User: The target is a bacterial DUF3224 domain-containing protein.

Target sequence: MKATGTFELTAFDPTDLQPQPPIATALPVGVTLMTKEYAGEITGRSATLFTAAFDIAGGAGTYIAMESFEGALHGKAGAFNFVHSATTAGTDRTDEFFHIVPASGTADLAGITGTGALSVDATGTHHIWFEYELP

Starting minibinder: MKLREEQREILEFFYKIIEKRKNKPIDIDIAAYGIWFFYLEFKELGFEDEDIKELLKEFKKRVKI

Model: All structures and outcomes here are computed predictions, not experimental measurements.

User: What happens with A31L and I35K in the binder?

Model: This variant is predicted to bind worse, so the parent sequence stays. In helix 2, A31 only grazes the target's F12, while I35 rests against its F12 and P14. Crowding from leucine or a charge beside those nonpolar rings could be responsible, but the variant has no reliable placement to show which.

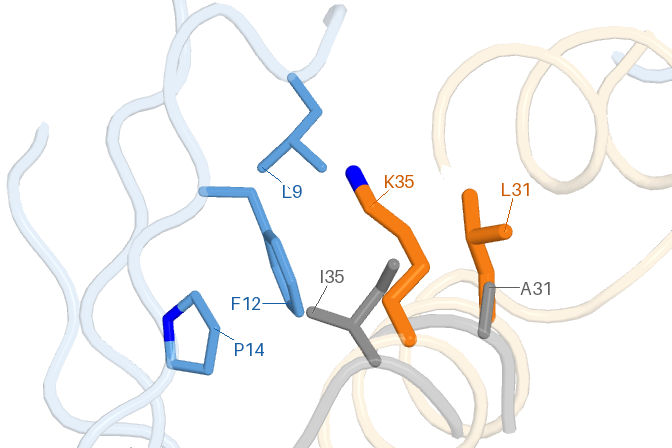
A31L and I35K are shown near target L9, F12 and P14, with old side chains gray, new ones orange and target residues blue. Only one of the repeated predictions is pictured each time, with dashes for its possible hydrogen bonds; only those that persist from model to model count as bonds in the text.

User: What about D27E with Y33R?

Model: The modelled interaction gets weaker. Loop residue D27 has no steady contact, but Y33 in helix 2 lies against target A52, A53, F54 and I56 and hydrogen-bonds to the P28 backbone. Arginine probably suits that hydrophobic surface poorly, though the new arrangement is uncertain and neither swap is isolated.

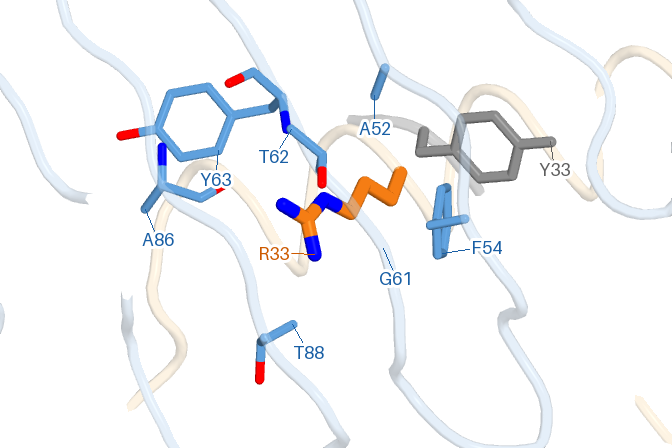
Y33R appears with target residues including A52, F54 and Y63.

User: And I30T with A32W?

Model: The pair is computed to be highly unfavorable. In helix 2, I30 touches target F54 and G59, while A32 sits against target F50 and hydrogen-bonds through its backbone to target T32. Threonine offers less nonpolar surface and tryptophan may not fit, but no dependable structure emerges to confirm either idea.

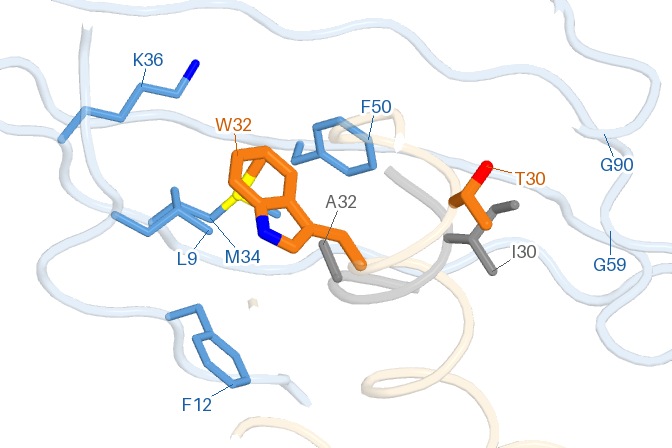
I30T and A32W are drawn with target residues including M34, F50 and G59.

User: How do Y33F and I35Y fare?

Model: They are expected to hurt badly. Phenylalanine lacks the hydroxyl that bonds to the target's P28 backbone, and tyrosine adds bulk by its F12 and P14. Either might matter, since the binder's position is unresolved.

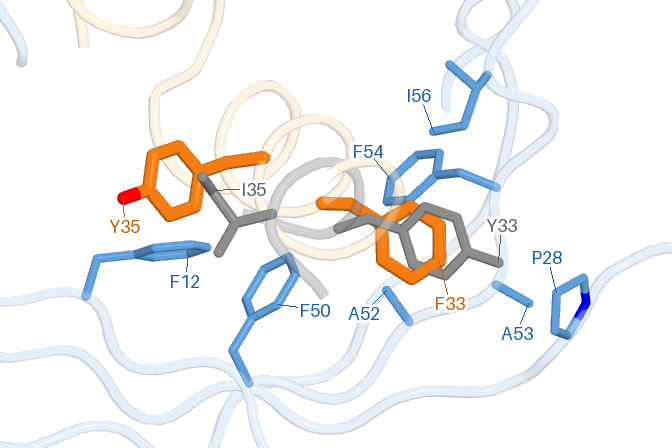
Y33F and I35Y appear with target residues including F12, P28 and F54.

User: What does Y39W do alone?

Model: It is predicted to be neutral and is not kept. Y39 in helix 2 touches target P14 and hydrogen-bonds to D16, whereas the broader tryptophan covers P14, T15 and D16. Binder I28 and F38 gain contacts with target F7 and I56, but binder A32 and K60 lose hydrogen bonds and K43 loses its salt bridge to target D16. These changes may cancel out.

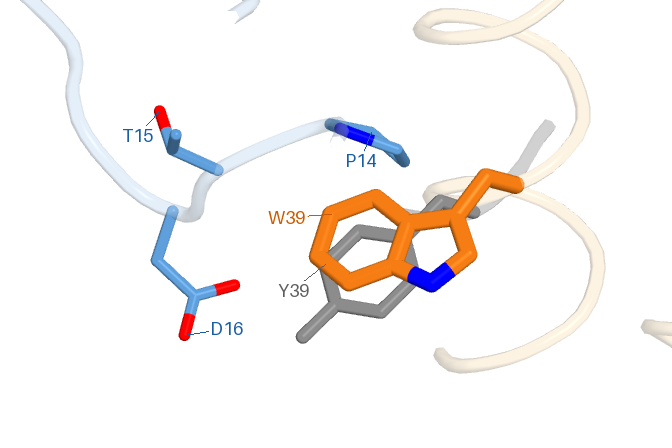
Y39W is shown beside target P14, T15 and D16.

User: What about K20F and L56I?

Model: This variant is predicted to bind far worse. K20 in helix 1 donates a hydrogen bond to the target's A57 backbone, which a phenylalanine side chain cannot do. L56 in helix 3 only brushes target P14, though isoleucine might disturb the binder's own packing. Without a trustworthy pose, the cause stays open.

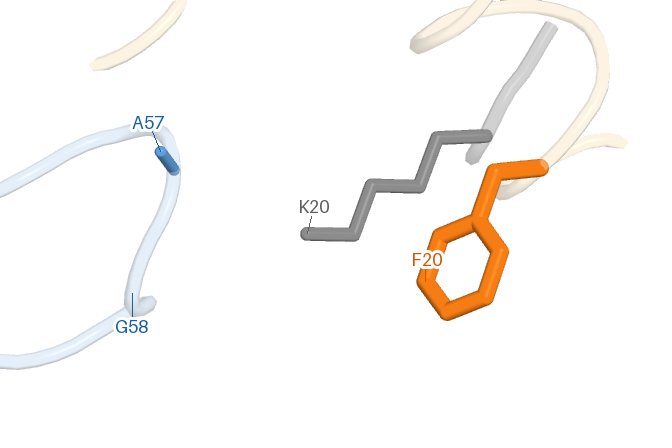
K20F is drawn with target A57 and G58.

User: And A32V with I35H?

Model: The modelled interaction gets much weaker. Valine adds a branch where alanine meets target F50, and histidine is more polar than the isoleucine on target F12 and P14. The complex is too uncertain for its contacts to explain the loss.

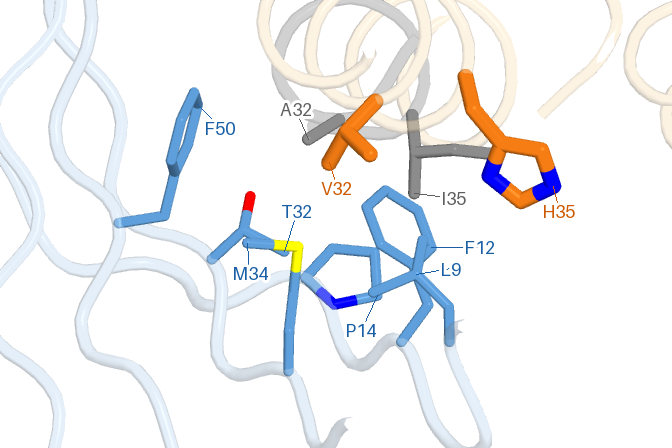
A32V and I35H appear with target residues including F12, P14 and F50.

User: How about D27Q and Y39K?

Model: They are predicted to be strongly deleterious, so the starting design remains the parent sequence. D27 has no stable target partner, while Y39 engages target P14 and D16. Lysine could pair with aspartate, but lacks a ring to lay against proline. That is a possible cost, though the new contacts cannot be assigned.

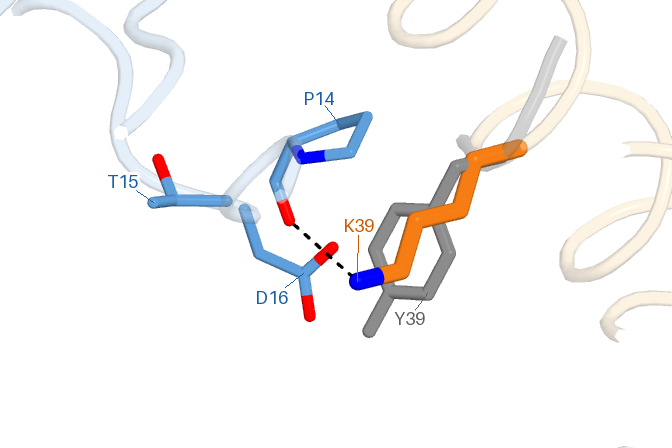
Y39K is shown near target P14, T15 and D16.

User: What if G34A accompanies Y39W?

Model: This variant is predicted to bind better and becomes the parent sequence. In helix 2, G34 hardly reaches target I56, whereas alanine's methyl group rests against it. W39 again covers target P14, T15 and D16, with the same polar contacts lost elsewhere. Since Y39W alone is neutral, G34A probably makes the difference, by itself or with tryptophan. Alanine may also steady the helix.

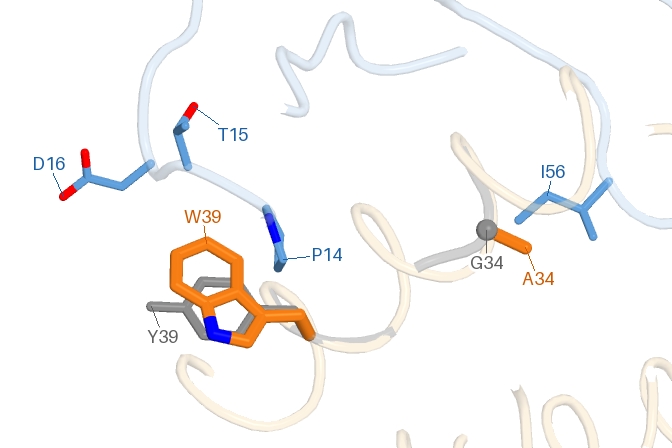
G34A and Y39W appear with target P14, T15, D16 and I56.

User: What do I17V and F38I do?

Model: Together they are computed to be very unfavorable. I17 in helix 1 touches target I56 and A57, and valine shortens its reach. F38 in helix 2 has no steady target contact but might support the fold. Both explanations are tentative because the binder cannot be placed reliably.

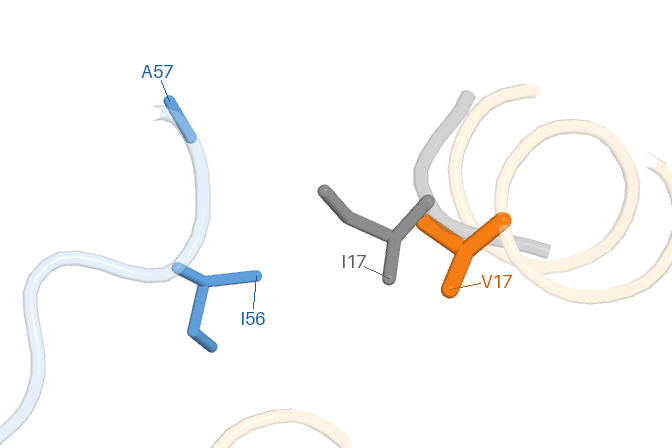
I17V is drawn beside target I56 and A57.

User: And A32V with Y33F?

Model: These swaps are expected to hurt. Position 32 keeps target F50 but trades F12 for T32 and M34. F33 retains tyrosine's nonpolar contacts and touches target P28, but loses the hydrogen bond to its backbone. Binder I30 and F38 also reach target I56, so extra contact is evidently not enough. The missing hydrogen bond is a plausible cause, although valine may contribute.

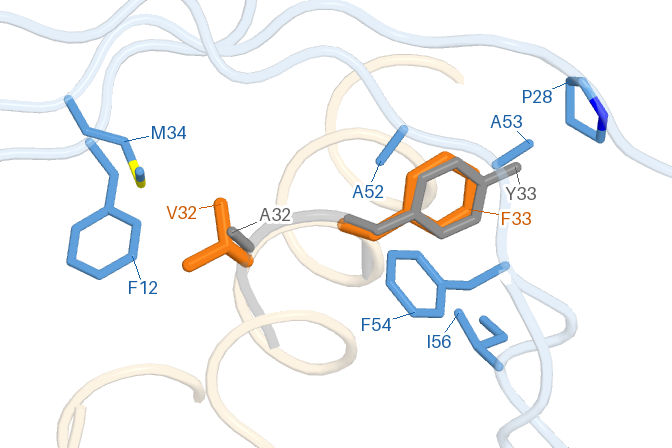
A32V and Y33F are shown with target residues including P28, M34 and F54.

User: What about R21W?

Model: The modelled interaction gets stronger, and the swap joins the parent sequence. R21 in helix 1 only skims target I56 and G59, while tryptophan settles against I56. Its broad ring probably covers that hydrophobic side chain better. Elsewhere, binder D27 gains a salt bridge with target R93, and binder I17 loses contact with target A57.

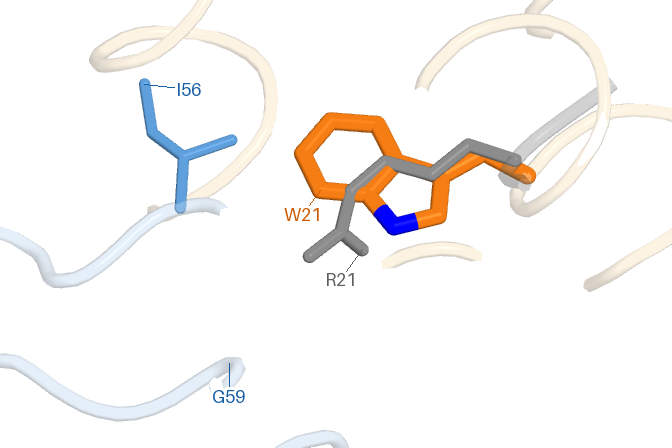
R21W appears near target I56 and G59.

User: How do I35H and L40R fare?

Model: They are predicted to be beneficial, and both are carried forward. In this parent sequence, I35 touches only target F12, whereas histidine reaches P14 too. Further along helix 2, L40 scarcely meets target Q18, but the longer, polar arginine hydrogen-bonds to it, while binder W36 loses its contact there. Either swap may supply the gain. The earlier loss with I35H involves a different partner swap and parent sequence, so context seems to matter.

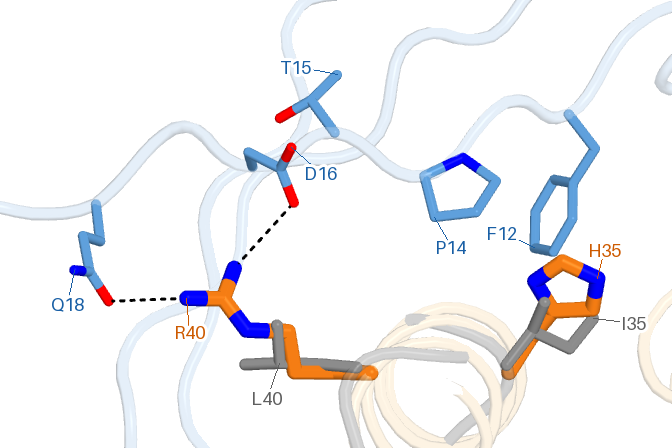
I35H and L40R are drawn with target F12, P14, T15, D16 and Q18.

User: What happens with D29Y and A32V?

Model: Predicted binding is about the same, and the parent sequence stays. D29 in helix 2 touches target F50, F54 and Y63 and forms a salt bridge with R93. Tyrosine gives up F54 and R93 but adds target M34, K36, H84 and L118, hydrogen-bonding to K36. Valine adds target T32 and M34. Wider packing may offset the lost charge pair.

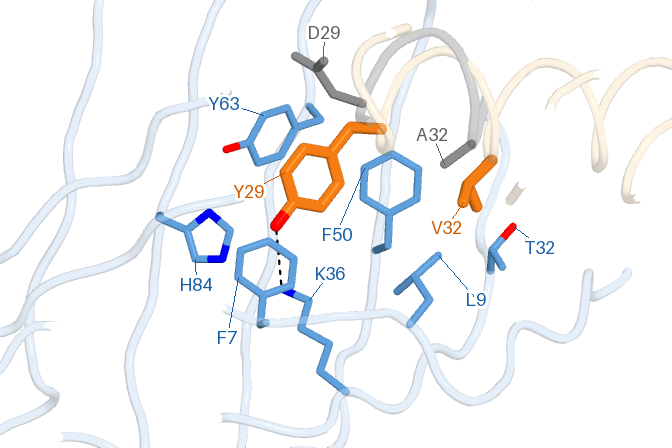
D29Y and A32V appear with target residues including T32, K36, F50 and Y63.

User: And Y33R with I65T?

Model: This variant is predicted to bind much worse. Arginine keeps target A52 and F54 but leaves P28, A53 and I56, reaching F50, T62, Y63 and the backbones of G61 and A86 instead. At the binder's tail, I65T exchanges packing against target F12 for a backbone hydrogen bond to H126. Several helix 2 contacts shift too. Both variants containing Y33R lose ground, suggesting that this site prefers tyrosine, though neither isolates the swap.

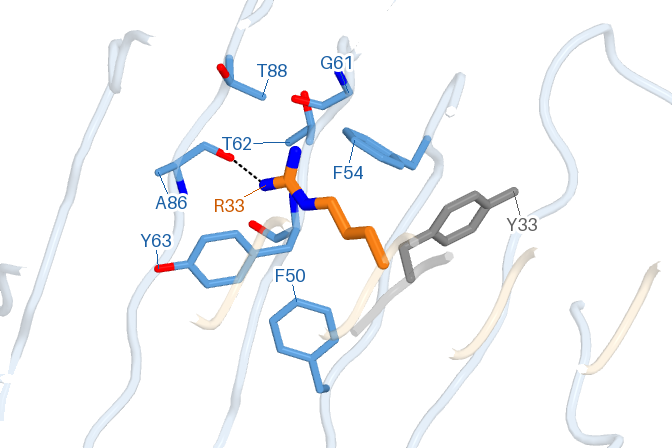
Y33R is shown with target residues including F50, G61, Y63 and A86.

User: What about F37Y and K43R?

Model: The pair is computed to be neutral and is not adopted. In helix 2, either ring at position 37 meets target P28 and I56. R43 forms a salt bridge with target D16, which K43 now only grazes. Competition from water may explain why this brings no clear gain.

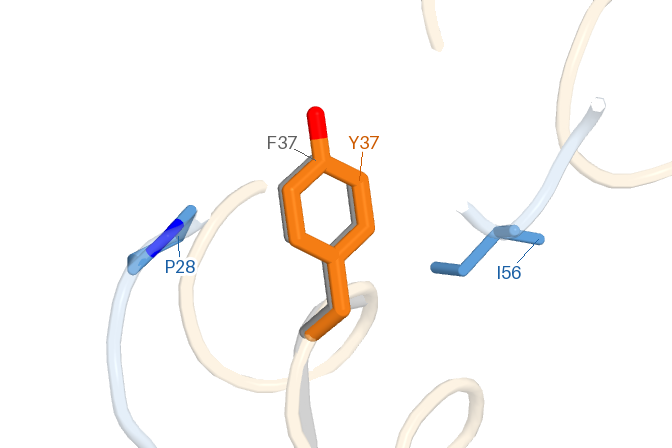
F37Y is drawn beside target P28 and I56.

User: And F13L with W39Y?

Model: The modelled interaction weakens, so neither swap is kept. F13 in helix 1 lies against target I56 and A57, contacts that leucine fails to hold. Y39 regains its hydrogen bond to target D16 but no longer covers T15. Binder K60 regains its bond to the target's F12 backbone, while binder A32 loses target F50 and binder R40 loses its bond to target Q18. Given the earlier tie at position 39, F13L is the likelier cause, but it is not tested alone.

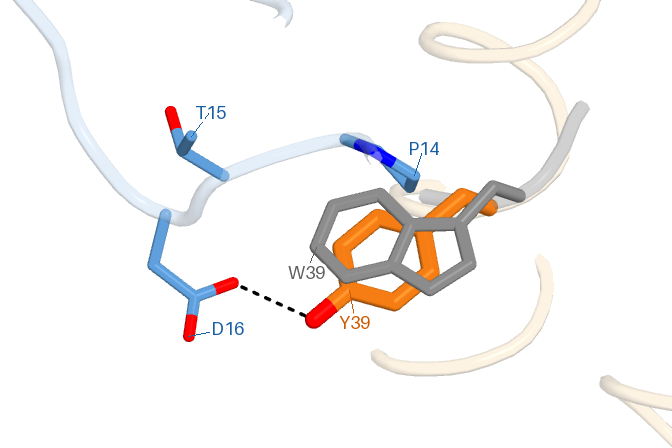
W39Y appears with target P14, T15 and D16.

User: Which design comes out best overall?

Model: The one carrying R21W, G34A, I35H, Y39W and L40R. It is predicted to bind far better than the start, with a confidently modelled interface.

Final sequence: MKLREEQREILEFFYKIIEKWKNKPIDIDIAAYAHWFFWREFKELGFEDEDIKELLKEFKKRVKI

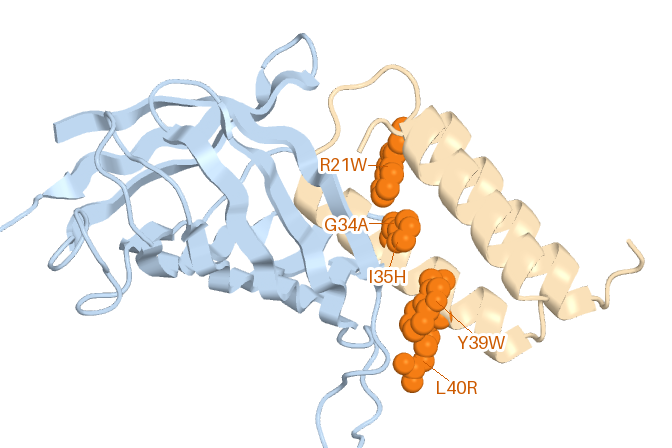
The final complex shows the target in pale blue, the binder in pale orange and side chains that differ from the start as orange spheres.

User: What does this target want from a binder?

Model: The predictions favor a ring-rich helix 2. Binder Y33 covers the target's A52 to F54 stretch while bonding to the P28 backbone. Binder H35, W36 and W39 gather around target P14, although W36 is never varied and tyrosine can also serve at 39. Target I56 appears to reward nonpolar cover, supplied by binder F13, I17, W21, A34 and F37, with the clearest evidence for tryptophan at 21 and then alanine at 34. Binder I28, I30 and a small residue at 32 extend the packing to target L9, F54 and F50.

Polar contacts complete the modelled interface: binder D27 and D29 pair with target R93, binder K20 bonds to the target's A57 backbone, and binder R40 bonds to target Q18. An added salt bridge does not guarantee a gain.

The predictions disfavor variants that replace Y33, put tryptophan at 32, place lysine at 35 or 39, remove the hydrogen-bond donor at 20, or trim the nonpolar side chains at 13, 17 or 30. Each of these warnings comes from paired swaps, so the blame on any single position remains an inference.